A tryptophan lay between an acidic loop and a patch of helix-borne leucines at the chosen site on the ribonuclease VapC from Alphaproteobacteria. Against this surface was set a helical minibinder of 81 residues.

Target sequence: MPIVIDCSVAANWCLPDEDEEVAGHALALVSVDGMLVPPLFWYELRNVLIVGERRQRIEAADVAAALRLVAALPTRVEPAHDETLLLGLARSYLLSVYDAAYLELAKRTRSPLATLDRTLRRAAAAEAVEVVT

Starting binder sequence: NEKNAENEFIRKAIKSMRKFAAALSSGDGSIDDKTLDKTYRQLKVRYKFFEMLGDFFDEDIVKELKDVFDKMEKLYKKRKQ

Predicted structure:
């Protein structure tokens, strides 16, 4: 069963000054079961890495390398979503639609969710979605 | 040259691990335990990421990564005893 990975977790793999144990645990699970992401994941990851480059946390060549390495992980992009569930989750938990997209995917596919966002973790727990610890 | 960029990305991590290992070996008391633990955790996440993707790097670089990380981890654990 693949792990739904949000951008905060994937960015933690790539950025040299990140130290979250959840990201390391998620990576171990991804190595066995693969990762599952909505299409927006790839734009969000690019944005985080470009902001990191602008703030001199990572160099431009390293951004390109990081993107290629994450793309080499066993990844499945799920283009579909349940609109009623998506908007319902966003409204119920005061989530951005972007965060709700990860929770909708995890809930609809009955997949575990890995995230560093506390609000998203609480919403996942309330929805009986398994959260990677 | 994408493969060269990946090799340079992992080399930066190796350099950081060597630097941390040297600091652990010297017994520099100016670095507090919280900073040591944070640095170790950062390098461990990076090690796991690169090791998992070892097929994307030259074999000698992957071996160097493993050797440097193992040395660094032994020194860190000894310091924490």
């Amino acid at each position: 069963m693949p792990i739904v990975i949000d951008c905060s977790v994937a960015a933690n793999w790539c950025l040299p000054d990140e130290d979250e144990e959840v990201a390391g645990h998620a990576l171990a699970l991804v190595s066995v079961d693969g990762m599952l992401v909505p299409p927006l994941f790839w734009y969000e990851l690019r944005n985080v890495l470009i902001v990191g480059e602008r703030r001199q946390r990572i160099e431009a060549a390293d951004v390109a390398a990081a993107l290629r390495l994450v793309a080499a992980l066993p990844t499945r992009v799920e283009p579909a979503h349940d609109e009623t569930l998506l908007l319902g989750l966003a409204r119920s938990y005061l989530l951005s639609v972007y965060d709700a997209a990860y929770l909708e995917l995890a809930k609809r596919t009955r997949s575990p969710l890995a995230t560093l966002d506390r609000t998203l973790r609480r919403a996942a727990a309330a929805e009986a979605v398994e959260v990677v610890t | 040259n994408e493969k060269n960029a990946e090799n340079e990305f992992i080399r930066k991590a190796i350099k950081s691990m060597r630097k941390f290992a040297a600091a652990l070996s010297s017994g520099d008391g100016s670095i507090d335990d919280k900073t040591l633990d944070k640095t170790y955790r950062q390098l461990k996440v990076r090690y796991k990421f690169f090791e998992m993707l070892g097929d994307f790097f030259d074999e000698d670089i992957v071996k160097e990564l493993k050797d440097v990380f193992d040395k660094m981890e032994k020194l860190y654990k000894k310091r924490k005893q």

All structures and outcomes here were computed by structure prediction, and none was confirmed by experiment.

In the starting model, the binder's first helix lay along the target helix bearing Asp62, Ala65, Arg68 and Leu69. Its second helix ran from the target loop around Pro16 and Asp19, past Trp13, to Leu27 and Leu73. Each design was made from, and compared with, the best so far, called the incumbent. Mutations always refer to the binder.

The first design, K38N+R46Y, changed two basic residues of the second helix, where Lys38 had rested on target Asp19 and Arg46 on target Pro16. The pair seemed to hurt predicted binding, and the starting design stayed. Asn38 scarcely reached Asp19, while Tyr46 lay against Cys14 and Pro16 and hydrogen-bonded to the Cys14 backbone. Removing positive charge beside an acidic loop may have been the cost, though the two mutations could not be separated.

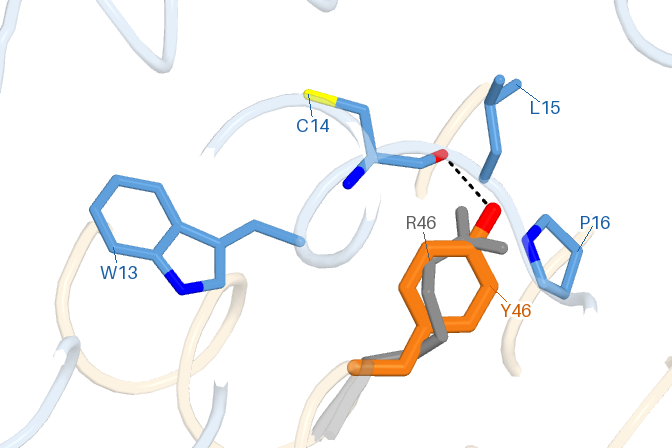
R46Y beside Trp13, Cys14, Leu15 and Pro16, with the old side chain in gray, the new one in orange and target residues in blue. Here and below, any dashes link polar atoms that lie close in one sampled model; the description keeps to bonds found in a majority of the models.

Q42R replaced a glutamine that hydrogen-bonded to the backbone of target Asp17 and touched Asp17 and Asp19. Predicted binding stayed about where it was, and the mutation was not kept. Arg42 bonded to the Pro16 backbone and spread along the loop from Pro16 to Asp19, but the binder's Arg41 lost its salt bridge to Asp19. Gain and loss may have cancelled.

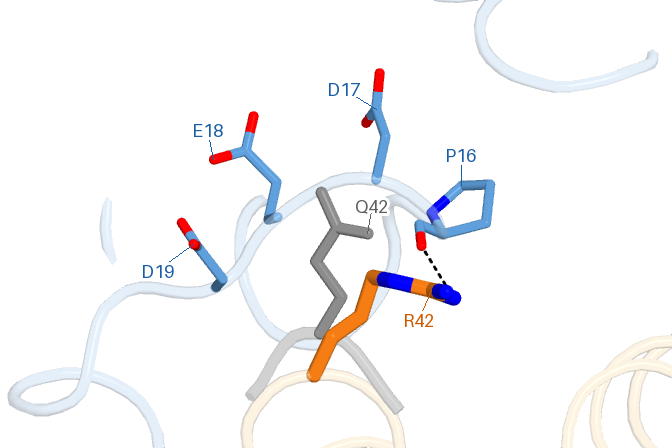
Q42R with target Pro16, Asp17, Glu18 and Asp19.

V45I added a methylene group to a second-helix valine that touched only target Trp13. Against the incumbent, this variant was predicted to be much the stronger binder, and it took over. Ile45 kept Trp13 and also reached Asp19 and Glu20. Nearby, the binder's Lys38 gained a salt bridge to Asp19, Arg41 packed against that same aspartate, and Arg46 bonded to the backbone of target Asn12. The longer branch probably filled space beside the tryptophan and settled the helix against the loop.

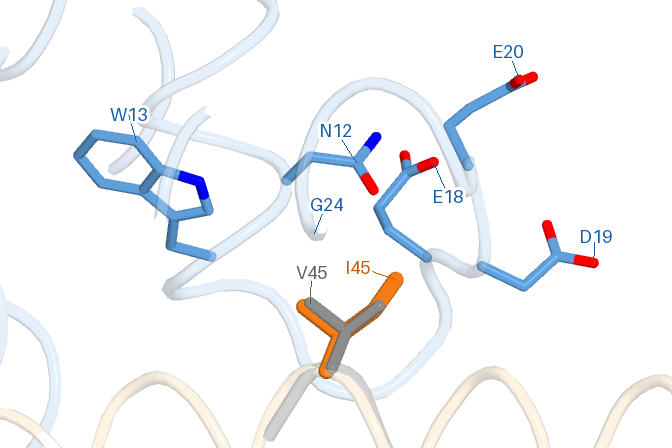
V45I among target Asn12, Trp13, Glu18, Asp19, Glu20 and Gly24.

A5E+F49L involved both helices. Ala5 had only grazed target Ala65 and Arg68, whereas Phe49 sat among target Trp13, Cys14, Leu27, Leu69 and Val70. The combination impaired modelled binding and was dropped. Glu5 formed a salt bridge with Arg68, but Leu49 retained only Trp13 and Leu27. The new ion pair apparently could not make up for the lost hydrophobic packing.

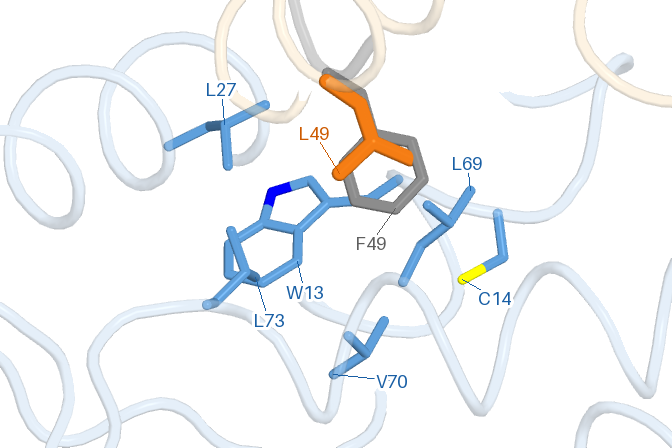
F49L, from the double mutant, with target Trp13, Cys14, Leu27, Leu69, Val70 and Leu73.

F49L was then made alone, taking the same ring out of its hydrophobic pocket. It too seemed to hurt predicted binding, so the leucine was harmful without any help from A5E. Contact with target Cys14, Leu69 and Val70 again vanished, and the binder's Phe9 and Ile45 slipped off target Ile58 and Glu20, respectively. Leucine was probably too small to span the tryptophan and the helix opposite.

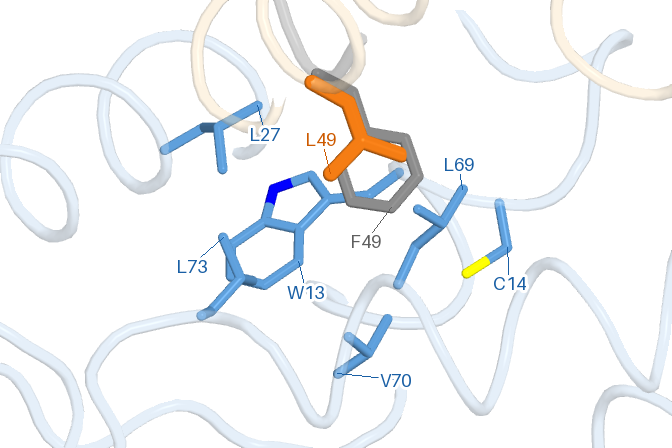
F49L alone, with target Trp13, Cys14, Leu27, Leu69, Val70 and Leu73.

In M52L+K66R, the methionine had lain on target Leu27, Val30, Ser31 and Leu73, while Lys66, in the third helix, had no steady contact with the target. Computed binding improved, and this design became the incumbent, carrying both mutations. Leu52 kept all those partners except Val30, and Arg66 made no lasting contact either. A less flexible side chain may have suited the leucine patch, since it gives up less freedom on binding, but neither mutation was tested alone.

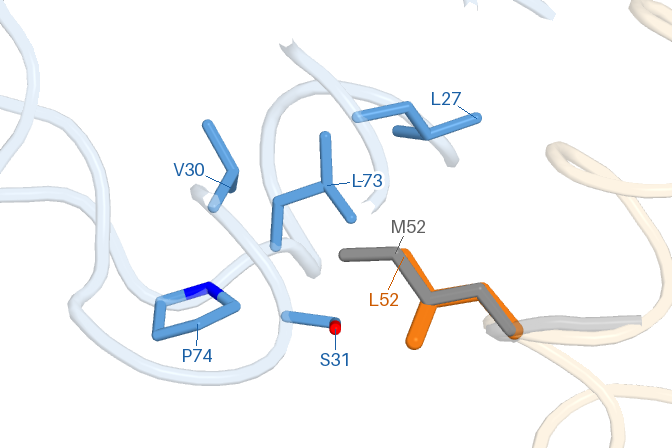
M52L with target Leu27, Val30, Ser31, Leu73 and Pro74.

L53G removed a second-helix side chain that covered target Leu69, Ala72 and Leu73. The variant was predicted to be the weaker binder and was set aside. Gly53 barely met Leu69, and although the binder's Phe56 picked up target Arg68, its Glu6 lost Leu69 and its Arg46 lost Asn12. Glycine presumably left a hydrophobic gap, and may also have loosened the helix.

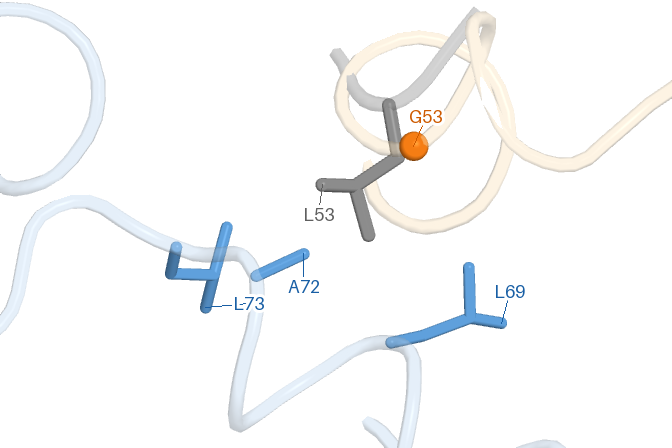
L53G facing target Leu69, Ala72 and Leu73.

Q42N shortened the glutamine that bonded to the target's Asp17 backbone and rested on Asp19. It impaired predicted binding and was not retained. Asn42 actually made backbone hydrogen bonds to Leu15, Asp17 and Glu18, but it left Asp19, and the binder's Phe9, Ile45 and Arg46 lost target Ile58, Glu20 and Asn12, respectively. The shorter amide may have made its bonds at the expense of the fit elsewhere.

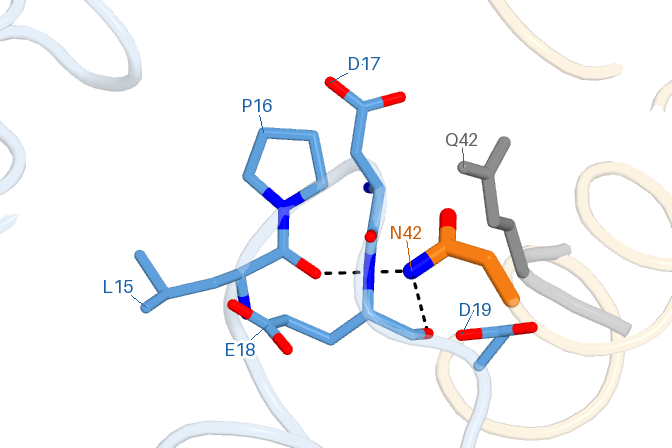
Q42N along target Leu15, Pro16, Asp17, Glu18 and Asp19.

E6D+Q42L altered that same glutamine together with Glu6 of the first helix, which lay across target Ala65 and Leu69 and formed a salt bridge with Arg68. The pair seemed to hurt predicted binding severely and was discarded. Asp6 kept the salt bridge but lost the packing. Leu42 touched Pro16 and Asp17, but had no polar group to offer the loop backbone. Either loss, or both, could have been responsible.

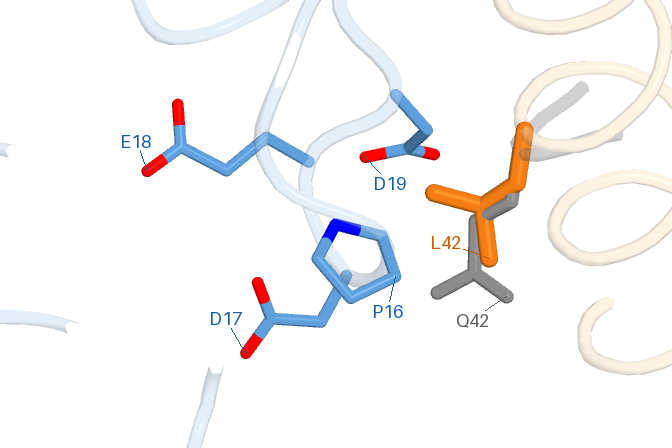
Q42L with target Pro16, Asp17, Glu18 and Asp19.

E6Y+F9D changed Glu6, the partner of target Arg68, and Phe9, which lay over target Ile58, Asp62, Ala65, Ala66 and Leu69. Modelled binding became far worse, and the incumbent stood. No reliable pose emerged, so the new contacts could not be read. In the earlier arrangement, the mutations would have removed a salt bridge and put a carboxylate on a largely nonpolar patch next to Asp62, both plausible penalties.

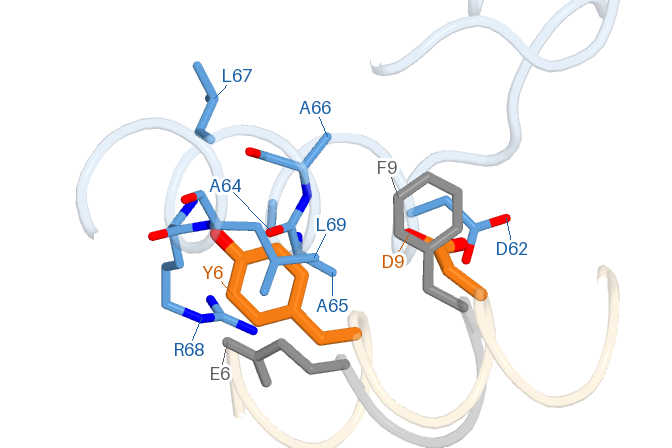
F9D and E6Y laid onto the earlier design's pose, with target Asp62, Ala65, Ala66, Arg68 and Leu69 among the residues drawn.

F9L made a milder change to the ring that stretched from target Ile58 to Leu69. Compared with the incumbent, it was predicted to be the weaker binder and went no further. Leu9 held only Asp62 and Ala65. As at position 49, hydrophobicity alone appeared insufficient without the breadth of the ring.

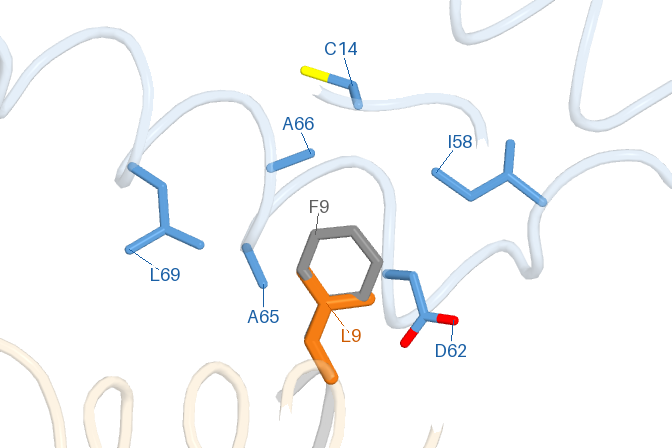
F9L with target Cys14, Ile58, Asp62, Ala65, Ala66 and Leu69.

F56W enlarged a ring late in the second helix that, in the incumbent, touched only target Ala72. It did not appreciably move predicted binding, and phenylalanine stayed. Trp56 reached Leu69 as well as Ala72. Because other binder residues already covered Leu69, the larger ring may have added little.

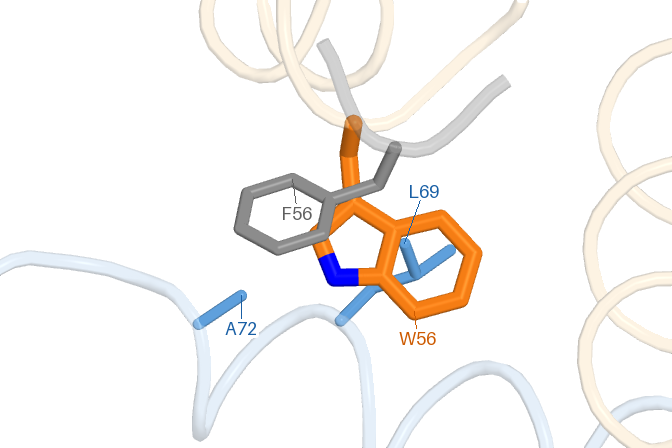
F56W beside target Leu69 and Ala72.

R46F replaced an arginine that by then rested on target Pro16 and hydrogen-bonded to the backbone of Asn12, Trp13, Leu15 and Glu18. The mutation seemed to hurt predicted binding badly and was rejected. Phe46 packed against Cys14, Leu15 and Pro16, but the hydrogen bonds were gone. Carbonyl oxygens exposed where a helix ends are natural partners for a guanidinium group, and a phenyl ring cannot satisfy them. The earlier design containing Tyr46 was consistent with this reading.

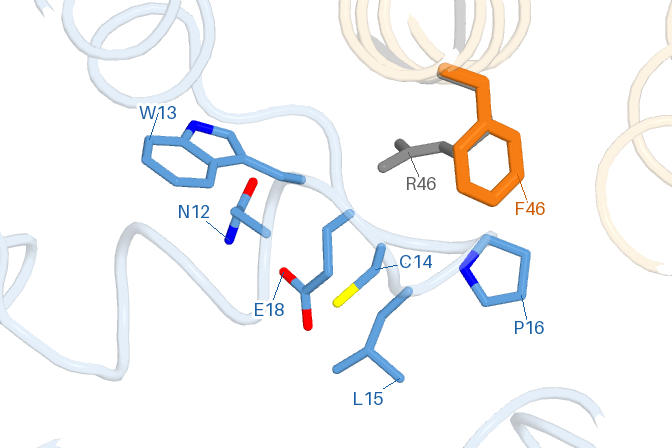
R46F with target Asn12, Trp13, Cys14, Leu15, Pro16 and Glu18.

E6M put an uncharged chain in place of the glutamate that paired with target Arg68 and lay on Ala65 and Leu69. Computed binding got worse, and the glutamate was retained. Met6 packed against Ala65, Arg68 and Leu69 but could form no salt bridge. With the packing preserved, the missing charge was the likely cause.

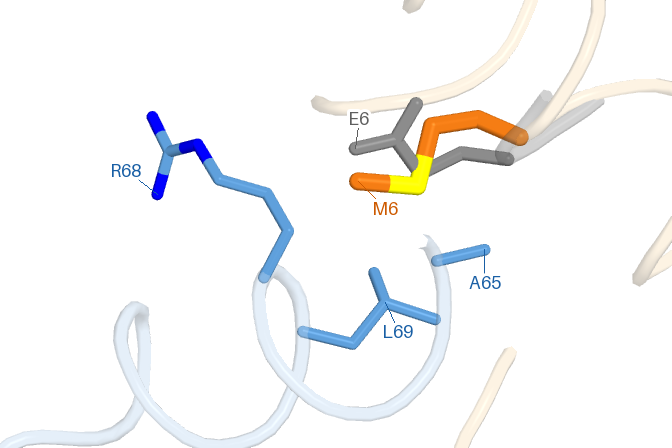
E6M against target Ala65, Arg68 and Leu69.

L52I moved the branch point of the leucine that touched target Leu27, Ser31 and Leu73. This variant was predicted to be the stronger binder and became the incumbent. Ile52 kept Leu27 and Ser31 but gave up Leu73; the binder's Lys48 came to rest on target Gly24, and its Phe9 left Ile58. A compact side chain may have let the helix sit closer near Gly24, though the contacts did not clearly explain the gain.

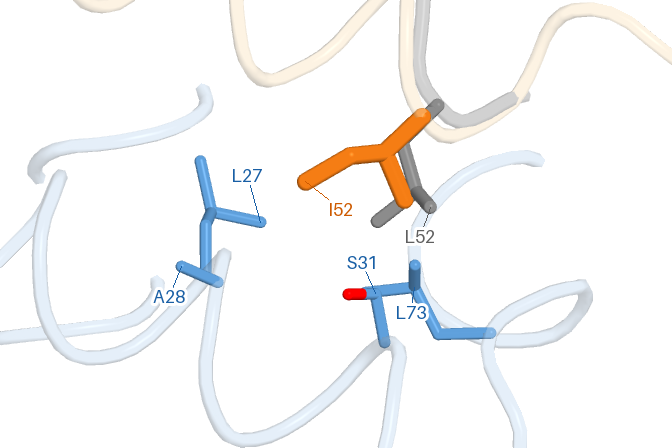
L52I with target Leu27, Ala28, Ser31 and Leu73.

E6W set a bulky indole where the glutamate had packed along target Ala65, Arg68 and Leu69 and paired with the arginine. It greatly impaired modelled binding and was not adopted. Trp6 touched Ala65 and Arg68 but lost Leu69 and the salt bridge. The binder's Glu2 took up an ion pair with Arg68, apparently a poor substitute. Losing packing as well as charge may explain why tryptophan cost more than methionine had.

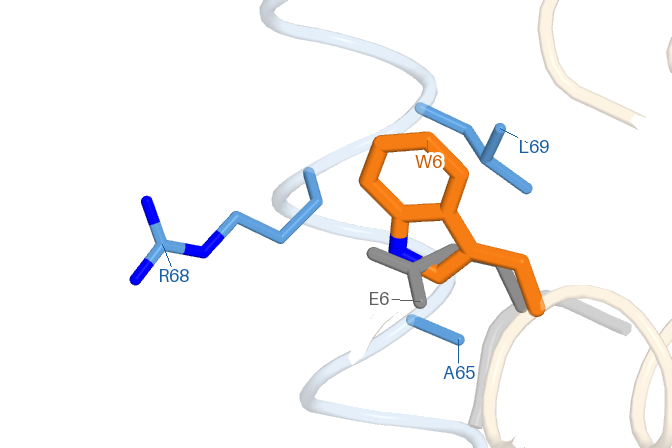
E6W against target Ala65, Arg68 and Leu69.

K48G+F50E changed two second-helix residues, of which Lys48 lay on target Gly24 and Phe50 on target Leu69. Together they seemed to do great harm to predicted binding, and the incumbent remained. Gly48 only brushed Leu27, and Glu50 made no steady contact. The binder's Lys38 also lost its salt bridge to target Asp19, and its Arg46 the bond to Asn12. A helix weakened by glycine and a charge replacing a hydrophobic ring could each have contributed.

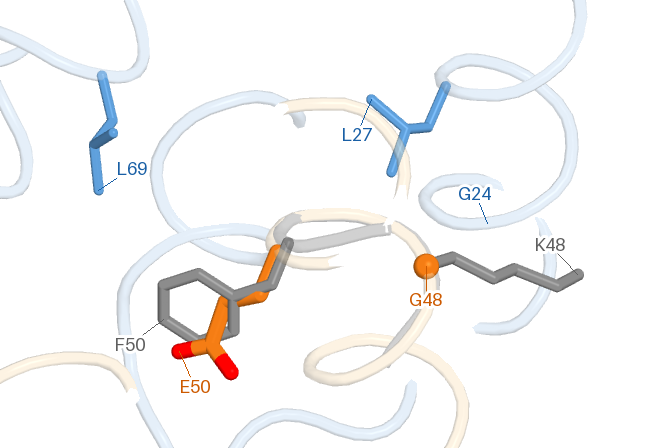
K48G and F50E with target Gly24, Leu27 and Leu69.

The best design overall was the one produced by L52I, which differed from the start by V45I+M52I+K66R. It was predicted to bind far better than the starting design, and its interface was modelled with confidence.

Final binder sequence: NEKNAENEFIRKAIKSMRKFAAALSSGDGSIDDKTLDKTYRQLKIRYKFFEILGDFFDEDIVKELRDVFDKMEKLYKKRKQ

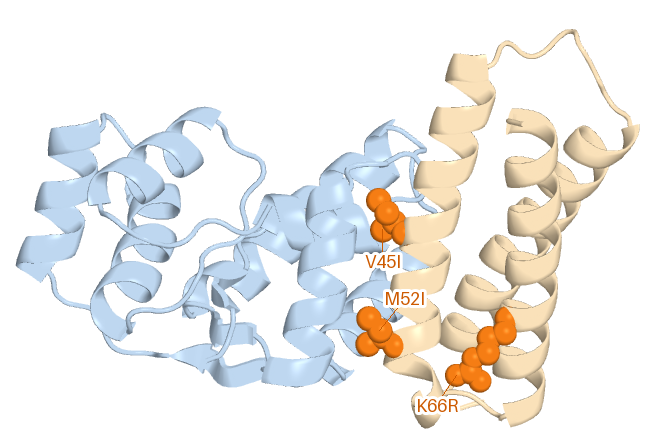
The final complex, with the target in pale blue, the binder in pale orange and the side chains that differ from the start as orange spheres.

The predictions favored a hydrophobic center with well-matched polar residues around it. At the center, they favored phenylalanine at binder position 49, bridging target Trp13 and Leu69, and at position 9, over Ala65, Ala66 and Leu69. Isoleucine was preferred at 45, beside Trp13, where it gave the largest gain, and at 52, against Leu27. Leu53 was needed to cover Leu69, Ala72 and Leu73, while position 56 accepted phenylalanine or tryptophan. The case for Lys38, Lys48, Phe50 and Arg66 rested only on paired mutations.

At the target's acidic loop, the predictions favored Arg46 as a donor to the backbone and a long polar side chain, glutamine or arginine, at 42. Across the site they favored Glu6, which offered both a charge for target Arg68 and the length to pack on Leu69. They weighed against shrinking the central rings, putting glycine in the second helix, and trading the binder's Arg46 or Glu6 for nonpolar bulk. An added hydrogen bond or salt bridge was no assurance of better predicted binding when packing was lost elsewhere.